# Fitting a nanobody to a bacterial response regulator

An isoleucine on one of the target's helices lies at the centre of this binding site, with several nanobody side chains gathered around it. The target is a response regulator from a Deltaproteobacteria bacterium, and the sequence may cover just one of its domains.

Target sequence: MTTTTAEATILVVDDDADCRTILGHLLERSGYHTRRAASGEEAVRIALAEPIDVILLDVMMPGMDGFAVCEALHQAGKRIPIILLTARDDIDVRLEGMHRGVSEFLTKPINRIELLARVRAQLHIRDLARQLERVEGNLQALGHRTAPRS

Starting nanobody: QVQLQESGGGLVQAGGSLRLSCAASGNVDNILEYGWYRQAPGKERELVASILLDVLIKYADSVKGRFTISRDNAKNTVYLQMNSLKPEDTAVYYCAATEQIYNPSLIPKPEDFDYWGQGTQVTVSS

Predicted starting complex, target first:
């Protein structure tokens, strides 16, 4: 599994200041830039205004929760990969996240290997999607079919 | 697999100082949190200090202002500087480590740690 060579920006969203700080620090020590949001509302503002490559998003937040953030970004046409943090991995959380465009789940407790592997996987998927778009664009530019010959 | 080895324990007079060291070896790159715990005879193991990613440090109320935890990532070693020692600080001191983040806002429980040292005795005489 490969991450890009360019530094990516990860938006860390958690209403708990200690959790937000620790996750941000862990990601930064691994070479990522981070942005940090203390609320769902702040997270949406940042994600709409700035280039964010992956969102690490806690489910349980007061006011605008993690699912509401997913919905708001989906309605705004943002296709940023979202890794949802949950206290436990269950079918209800997974099904709700799938309806809202969540890319992956991460259950607490969180370890370094699993967190970084999930982030790298999402960045790799994003890179492959960008490569496919370039190939499709090139084919469309080249690929006006002539009428079939006999 | 992580192995923890404590050193620096011993006998000291009340008011004195000791510095404990915990050397971590093996597959240490994934350790996120270290803790010092202590256990006096007949008592349960209790947190003394913890350090998560060099960033979040917690102390038991009974040692605040007297003890300092630190880590040296180049040496994979965690230290506990113990100043102004009291007879009630007498205990076996254990180093602990985990590769997981449970809840950074809470005092870490012994059950949250995956790896433990064998302990080093600290005895404070009056």
């Amino acid at each position: 599994m490969t991450t890009t060579t360019a530094e990516a920006t990860i938006l860390v969203v958690d209403d708990d200041a200690d959790c937000r700080t620790i996750l941000g620090h862990l990601l930064e020590r691994s070479g990522y830039h981070t942005r940090r949001a203390a609320s769902g509302e702040e997270a949406v503002r940042i994600a709409l205004a700035e280039p964010i490559d992956v969102i690490l998003l806690d489910v349980m937040m007061p006011g605008m929760d993690g699912f509401a953030v997913c919905e708001a970004l989906h309605q705004a046409g943002k296709r940023i990969p979202i890794i949802l943090l949950t206290a436990r991995d269950d079918i209800d959380v997974r099904l709700e996240g799938m309806h809202r465009g969540v890319s992956e789940f991460l259950t607490k407790p969180i370890n370094r290997i699993e967190l970084l592997a999930r982030v790298r996987a999402q960045l790799h998927i994003r890179d492959l999607a960008r490569q496919l778009e370039r190939v499709e664009g090139n084919l469309q530019a080249l690929g006006h079919r002539t009428a079939p010959r006999s | 697999q992580v192995q923890l080895q404590e050193s620096g324990g011993g006998l000291v007079q009340a008011g004195g100082s000791l510095r404990l060291s915990c050397a971590a070896s093996g597959n240490v790159d994934n350790i996120l949190e270290y803790g010092w715990y202590r256990q006096a005879p007949g008592k349960e193991r209790e947190l003394v200090a913890s350090i998560l990613l060099d960033v979040l440090i917690k102390y038991a109320d009974s040692v605040k202002g007297r003890f300092t935890i630190s880590r040296d990532n180049a040496k994979n070693t965690v230290y506990l500087q113990m100043n102004s020692l009291k007879p009630e600080d007498t205990a076996v001191y254990y180093c602990a480590a985990t590769e997981q983040i449970y809840n950074p806002s809470l005092i870490p429980k012994p059950e949250d740690f995956d790896y433990w040292g064998q302990g080093t005795q600290v005895t404070v005489s009056s």

All structures and binding changes described here are computed, and none is measured experimentally. Residues are numbered sequentially along each chain, without an antibody numbering scheme.

The central isoleucine is target I22. Near it are the helical residues D18, C19, H25, L26 and R29, and the loop residue D16. The site continues along a loop, P109 to N111, into R112 and I113 on another helix. The binder meets this surface with all three of its variable loops, CDR1, CDR2 and CDR3.

Each design is compared with the working design, the best one so far, which at first is the starting nanobody.

## 1. L52T

What happens when L52, in the binder's CDR2, becomes threonine?

Prediction: Affinity is expected to fall, so the working design keeps L52. Both side chains touch target I22, but threonine is shorter and partly polar, and probably covers this hydrophobic residue less well. Binder V55 also loses contact with I22. A new salt bridge between binder K58 and target D18 does not make up the difference.

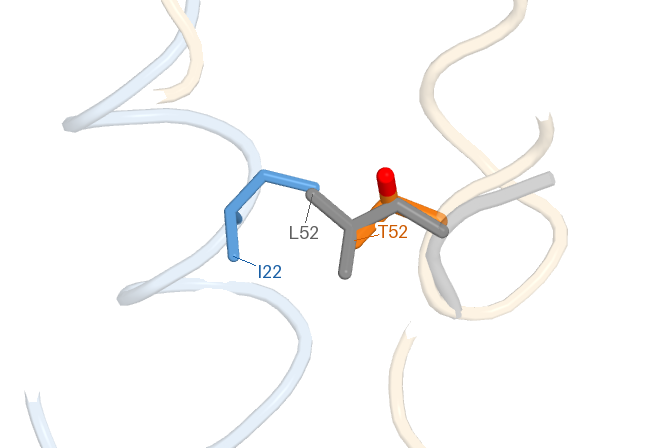
L52T beside target I22, with the old side chain in gray, the new one in orange and the target in blue. Only one of the repeated predictions is pictured each time, with dashes for its possible hydrogen bonds; some don't hold up in repeat predictions, and the text doesn't count them.

## 2. L53V

How does the binder respond to valine at the next CDR2 position?

Prediction: L53V is predicted to impair binding and is set aside. Leucine rests against target I22 and L26. Valine keeps those partners and adds H25, with which it also forms a backbone hydrogen bond, while binder V55 loses I22. The shorter side chain may fill the space less snugly, even though it touches more residues.

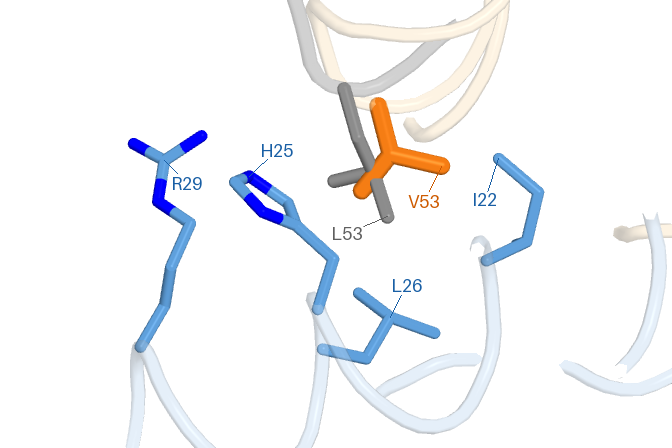
L53V with target I22, H25, L26 and R29.

## 3. P104S

What does serine do in place of the binder's CDR3 proline P104?

Prediction: Predicted affinity falls sharply, and P104 stays. The proline ring lies against target D18, C19 and I22. With serine, the binder has no reliable modelled position, so new contacts cannot be described. Serine offers less nonpolar surface and frees a backbone that proline restrains, and either could matter.

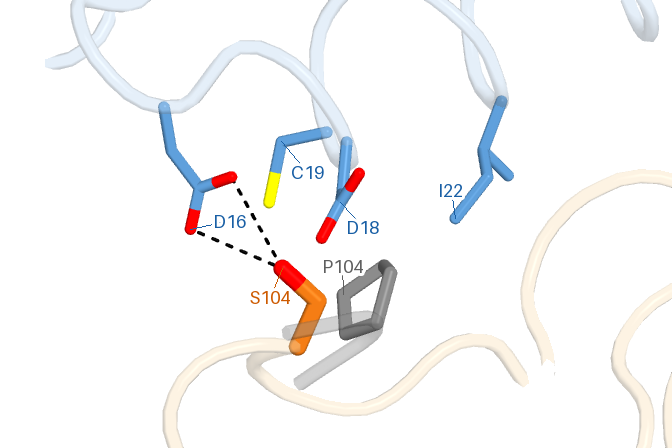
P104S with target D16, D18, C19 and I22.

## 4. S105T

What follows from adding a methyl group to the binder's S105, also in CDR3?

Prediction: S105T is predicted to diminish binding greatly and is dropped. Serine forms a hydrogen bond with target D16, whereas the threonine design yields no trustworthy complex. Since threonine also has a hydroxyl, the likelier difficulty is its branched shape, which may crowd the site or alter the loop.

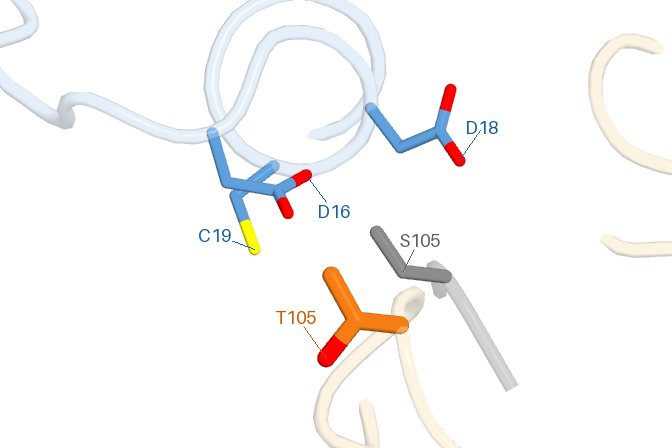
S105T with target D16, D18 and C19.

## 5. V55Q

How does a polar glutamine compare with valine at binder position 55, in CDR2?

Prediction: The substitution is predicted to be harmless, but brings no clear gain, so V55 remains. Glutamine touches target I22 and H25 just as valine does, although binder L56 loses contact with I22. Its methylene groups may supply enough nonpolar surface while the amide stays near water.

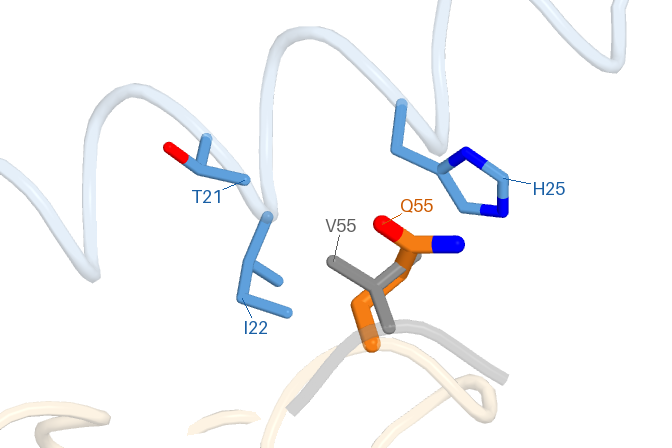
V55Q with target T21, I22 and H25.

## 6. L53W

What happens when binder position 53 carries tryptophan?

Prediction: Predicted affinity is far lower, and leucine is retained. L53 sits against target I22 and L26, but with the large indole ring the binder cannot be placed with any certainty. Taken with L53V, this suggests a space suited to leucine, which valine underfills and tryptophan overfills.

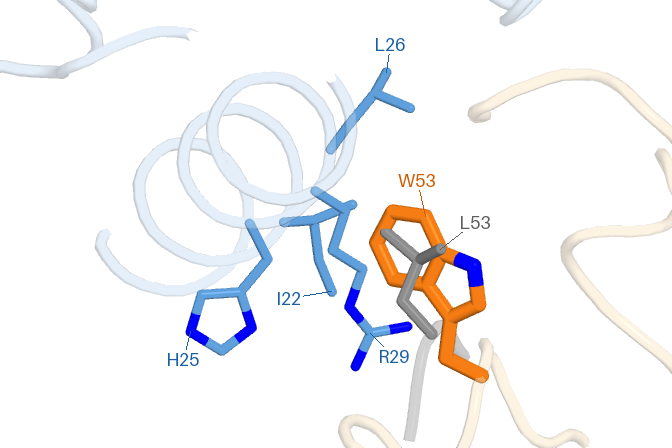
L53W with target I22, H25, L26 and R29.

## 7. L32Q

What is the effect of glutamine in place of L32, in the binder's CDR1?

Prediction: L32Q is predicted to be harmful and is not kept. Either side chain lies against target R112, but other contacts shift. Binder N30 loses target I113, binder V55 loses target I22, and the hydrogen bond from binder S105 to target D16 disappears, while binder K58 gains a salt bridge to target D18. The neutral amide may be a poorer partner than leucine for the arginine's hydrocarbon stem, with no charge attraction to compensate.

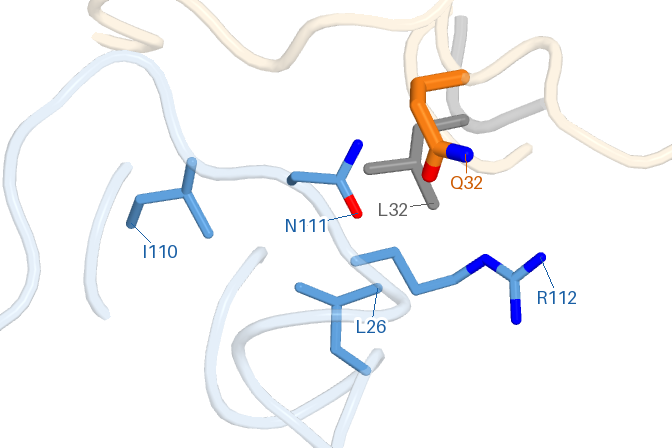
L32Q with target L26, I110, N111 and R112.

## 8. Y102F

What comes of removing the hydroxyl from Y102, in the binder's CDR3?

Prediction: Modelled affinity is about the same, so tyrosine stays. The pose changes nonetheless. Tyrosine touches target P109, whereas phenylalanine settles among target I22, L23, L26, I110 and R112 and forms a backbone-to-backbone hydrogen bond with I110.

Backbone hydrogen bonds also appear from binder N30 and E99 to target R112, and from binder L53 to target R29. In exchange, N30 loses its original bond to R112 and its contact with target I113, and binder Q100 leaves target P109. The gains and losses seem to cancel.

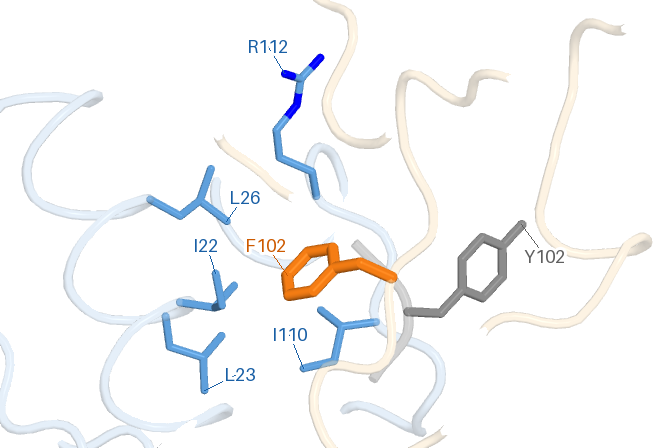
Y102F with target I22, L23, L26, I110 and R112, the old binder laid onto the new pose.

## 9. P104L

How does leucine fare at binder position 104?

Prediction: P104L is predicted to impair binding severely and is discarded. Proline's contacts with target D18, C19 and I22 give way to a complex too uncertain to interpret. Leucine has ample nonpolar surface, so proline's compact shape or backbone restraint probably matters more than hydrophobicity alone.

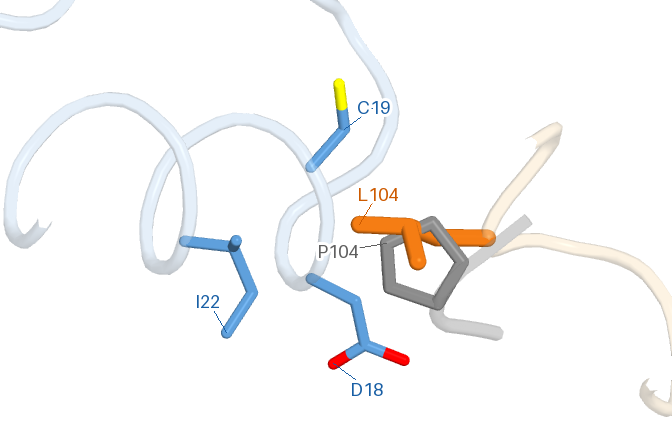
P104L with target D18, C19 and I22.

## 10. S105Y

What happens when binder S105 becomes tyrosine?

Prediction: There is a large fall in predicted affinity, and serine remains. Tyrosine carries its hydroxyl on a bulky ring, far from where serine meets target D16, and no dependable pose emerges. Both replacements keep a hydroxyl but add bulk, which suggests that this position has little room.

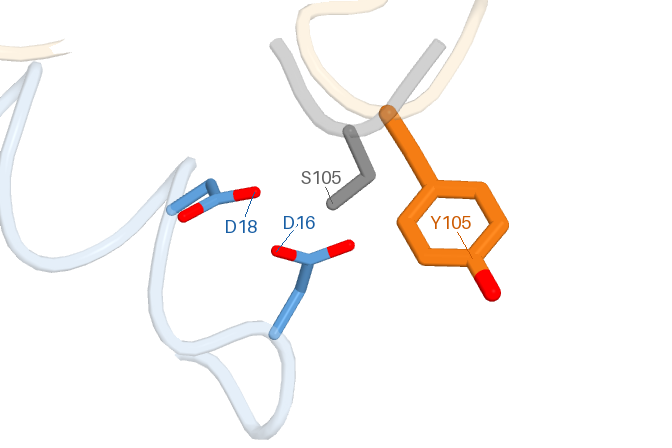
S105Y with target D16 and D18.

## 11. Q100L

What is the effect of leucine in place of Q100, in the binder's CDR3?

Prediction: Predicted affinity rises, and Q100L joins the working design. Glutamine touches target P109, and leucine keeps that contact while also reaching N111. A nonpolar side chain plausibly suits the proline ring better, and avoids the cost of partly shielding an amide from water.

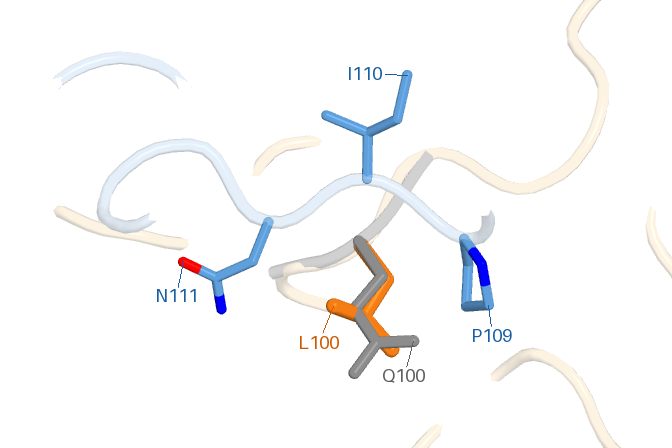
Q100L with target P109, I110 and N111.

## 12. L32E

With Q100L in place, how does glutamate do at binder position 32?

Prediction: L32E is predicted to leave binding essentially unchanged, so L32 is kept. Glutamate lies along target R112, as leucine does, and adds a salt bridge to it. Charge attraction may repay the loss of nonpolar surface in a way that neutral glutamine cannot, although the two are tested on slightly different backgrounds.

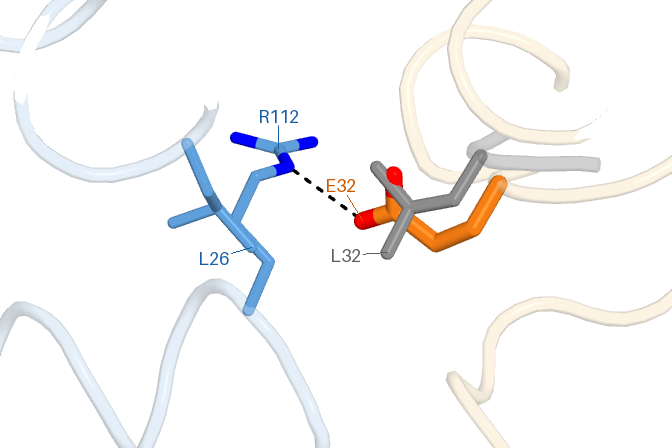
L32E with target L26 and R112.

## 13. P104R

What does a positively charged arginine do at binder position 104?

Prediction: Predicted affinity is much lower, and the working design is unchanged. Proline touches target D18, C19 and I22, and arginine could in principle pair with that aspartate, yet no credible binding arrangement appears. Small, hydrophobic and charged replacements all fare badly, pointing again to proline's particular geometry.

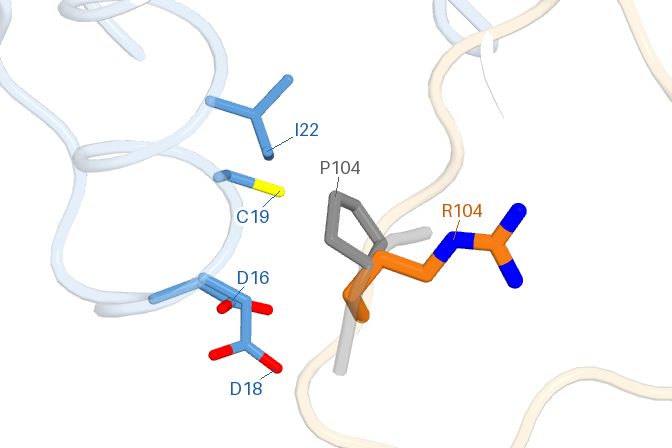
P104R with target D16, D18, C19 and I22.

## 14. I107L

What follows from exchanging the binder's CDR3 residue I107 for its isomer, leucine?

Prediction: I107L is predicted to boost binding and is carried forward alongside Q100L. Neither side chain makes a consistent contact with the target, so the contacts do not explain the gain. An effect on the shape of CDR3 is possible but unproven.

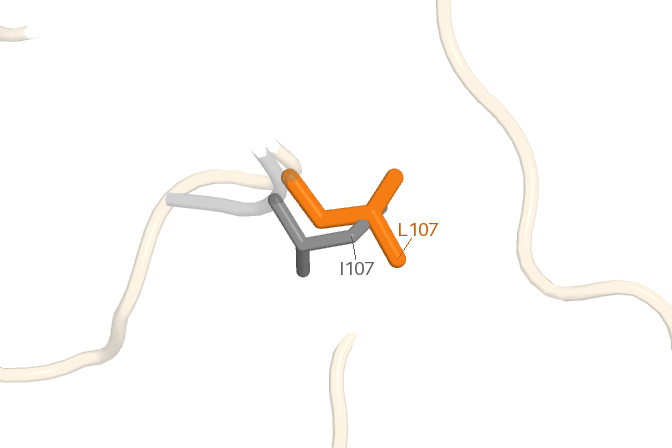
I107L, with no target residue close enough to be drawn.

## 15. L52Y

How does the binder respond to tyrosine at position 52?

Prediction: The substitution is predicted to be very harmful, and L52 stays. Leucine contacts target I22, while the tyrosine design has no convincing placement on the target. Together with L52T, this suggests a need for a medium-sized nonpolar side chain.

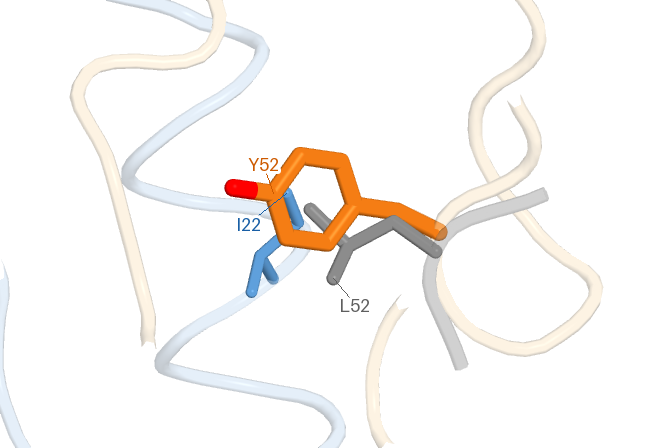
L52Y beside target I22.

## The final design

The best design overall is Q100L+I107L. Its predicted affinity is far higher than that of the starting nanobody, and its interface is modelled with moderate confidence.

Final sequence: QVQLQESGGGLVQAGGSLRLSCAASGNVDNILEYGWYRQAPGKERELVASILLDVLIKYADSVKGRFTISRDNAKNTVYLQMNSLKPEDTAVYYCAATELIYNPSLLPKPEDFDYWGQGTQVTVSS

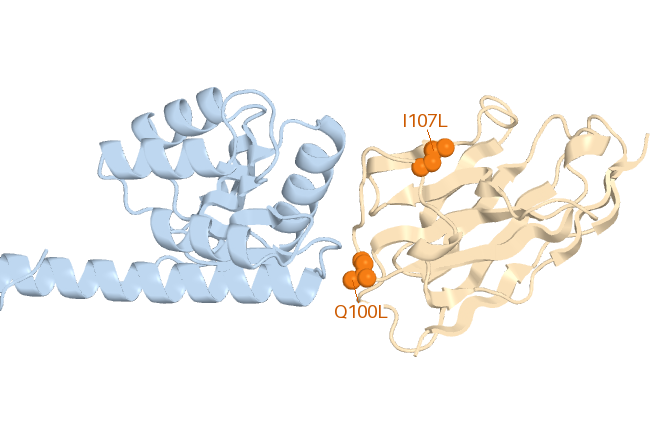
The whole final complex, with the target in pale blue, the binder in pale orange and the Q100L and I107L side chains as orange spheres.

Most starting contacts persist. Binder D54 and K58 now form salt bridges with target R29 and D18 respectively, and binder L53 also reaches target H25. Binder V55 no longer touches target I22, and the bond from binder S105 to target D16 is absent, so serine's value may lie more in its small size than in that bond.

## What this target wants

The predictions favor a closely fitted nonpolar cover for target I22, with leucines at binder positions 52 and 53 and proline at 104. Binder L56 and I101 complete that cover, with I101 also bonding backbone to backbone with target I110, but neither is varied here.

Elsewhere in CDR3, they favor leucine at 100 against target P109 and N111, a small serine at 105, and leucine at 107 for reasons that remain unclear. Opposite target R112, binder position 32 accepts leucine or glutamate. Glutamine at binder position 55 and phenylalanine at 102 are tolerated without predicted gain.

The changes to avoid, on these predictions, are shorter or bulky aromatic side chains at binder positions 52 and 53, replacement of P104, extra bulk at 105 and glutamine at 32.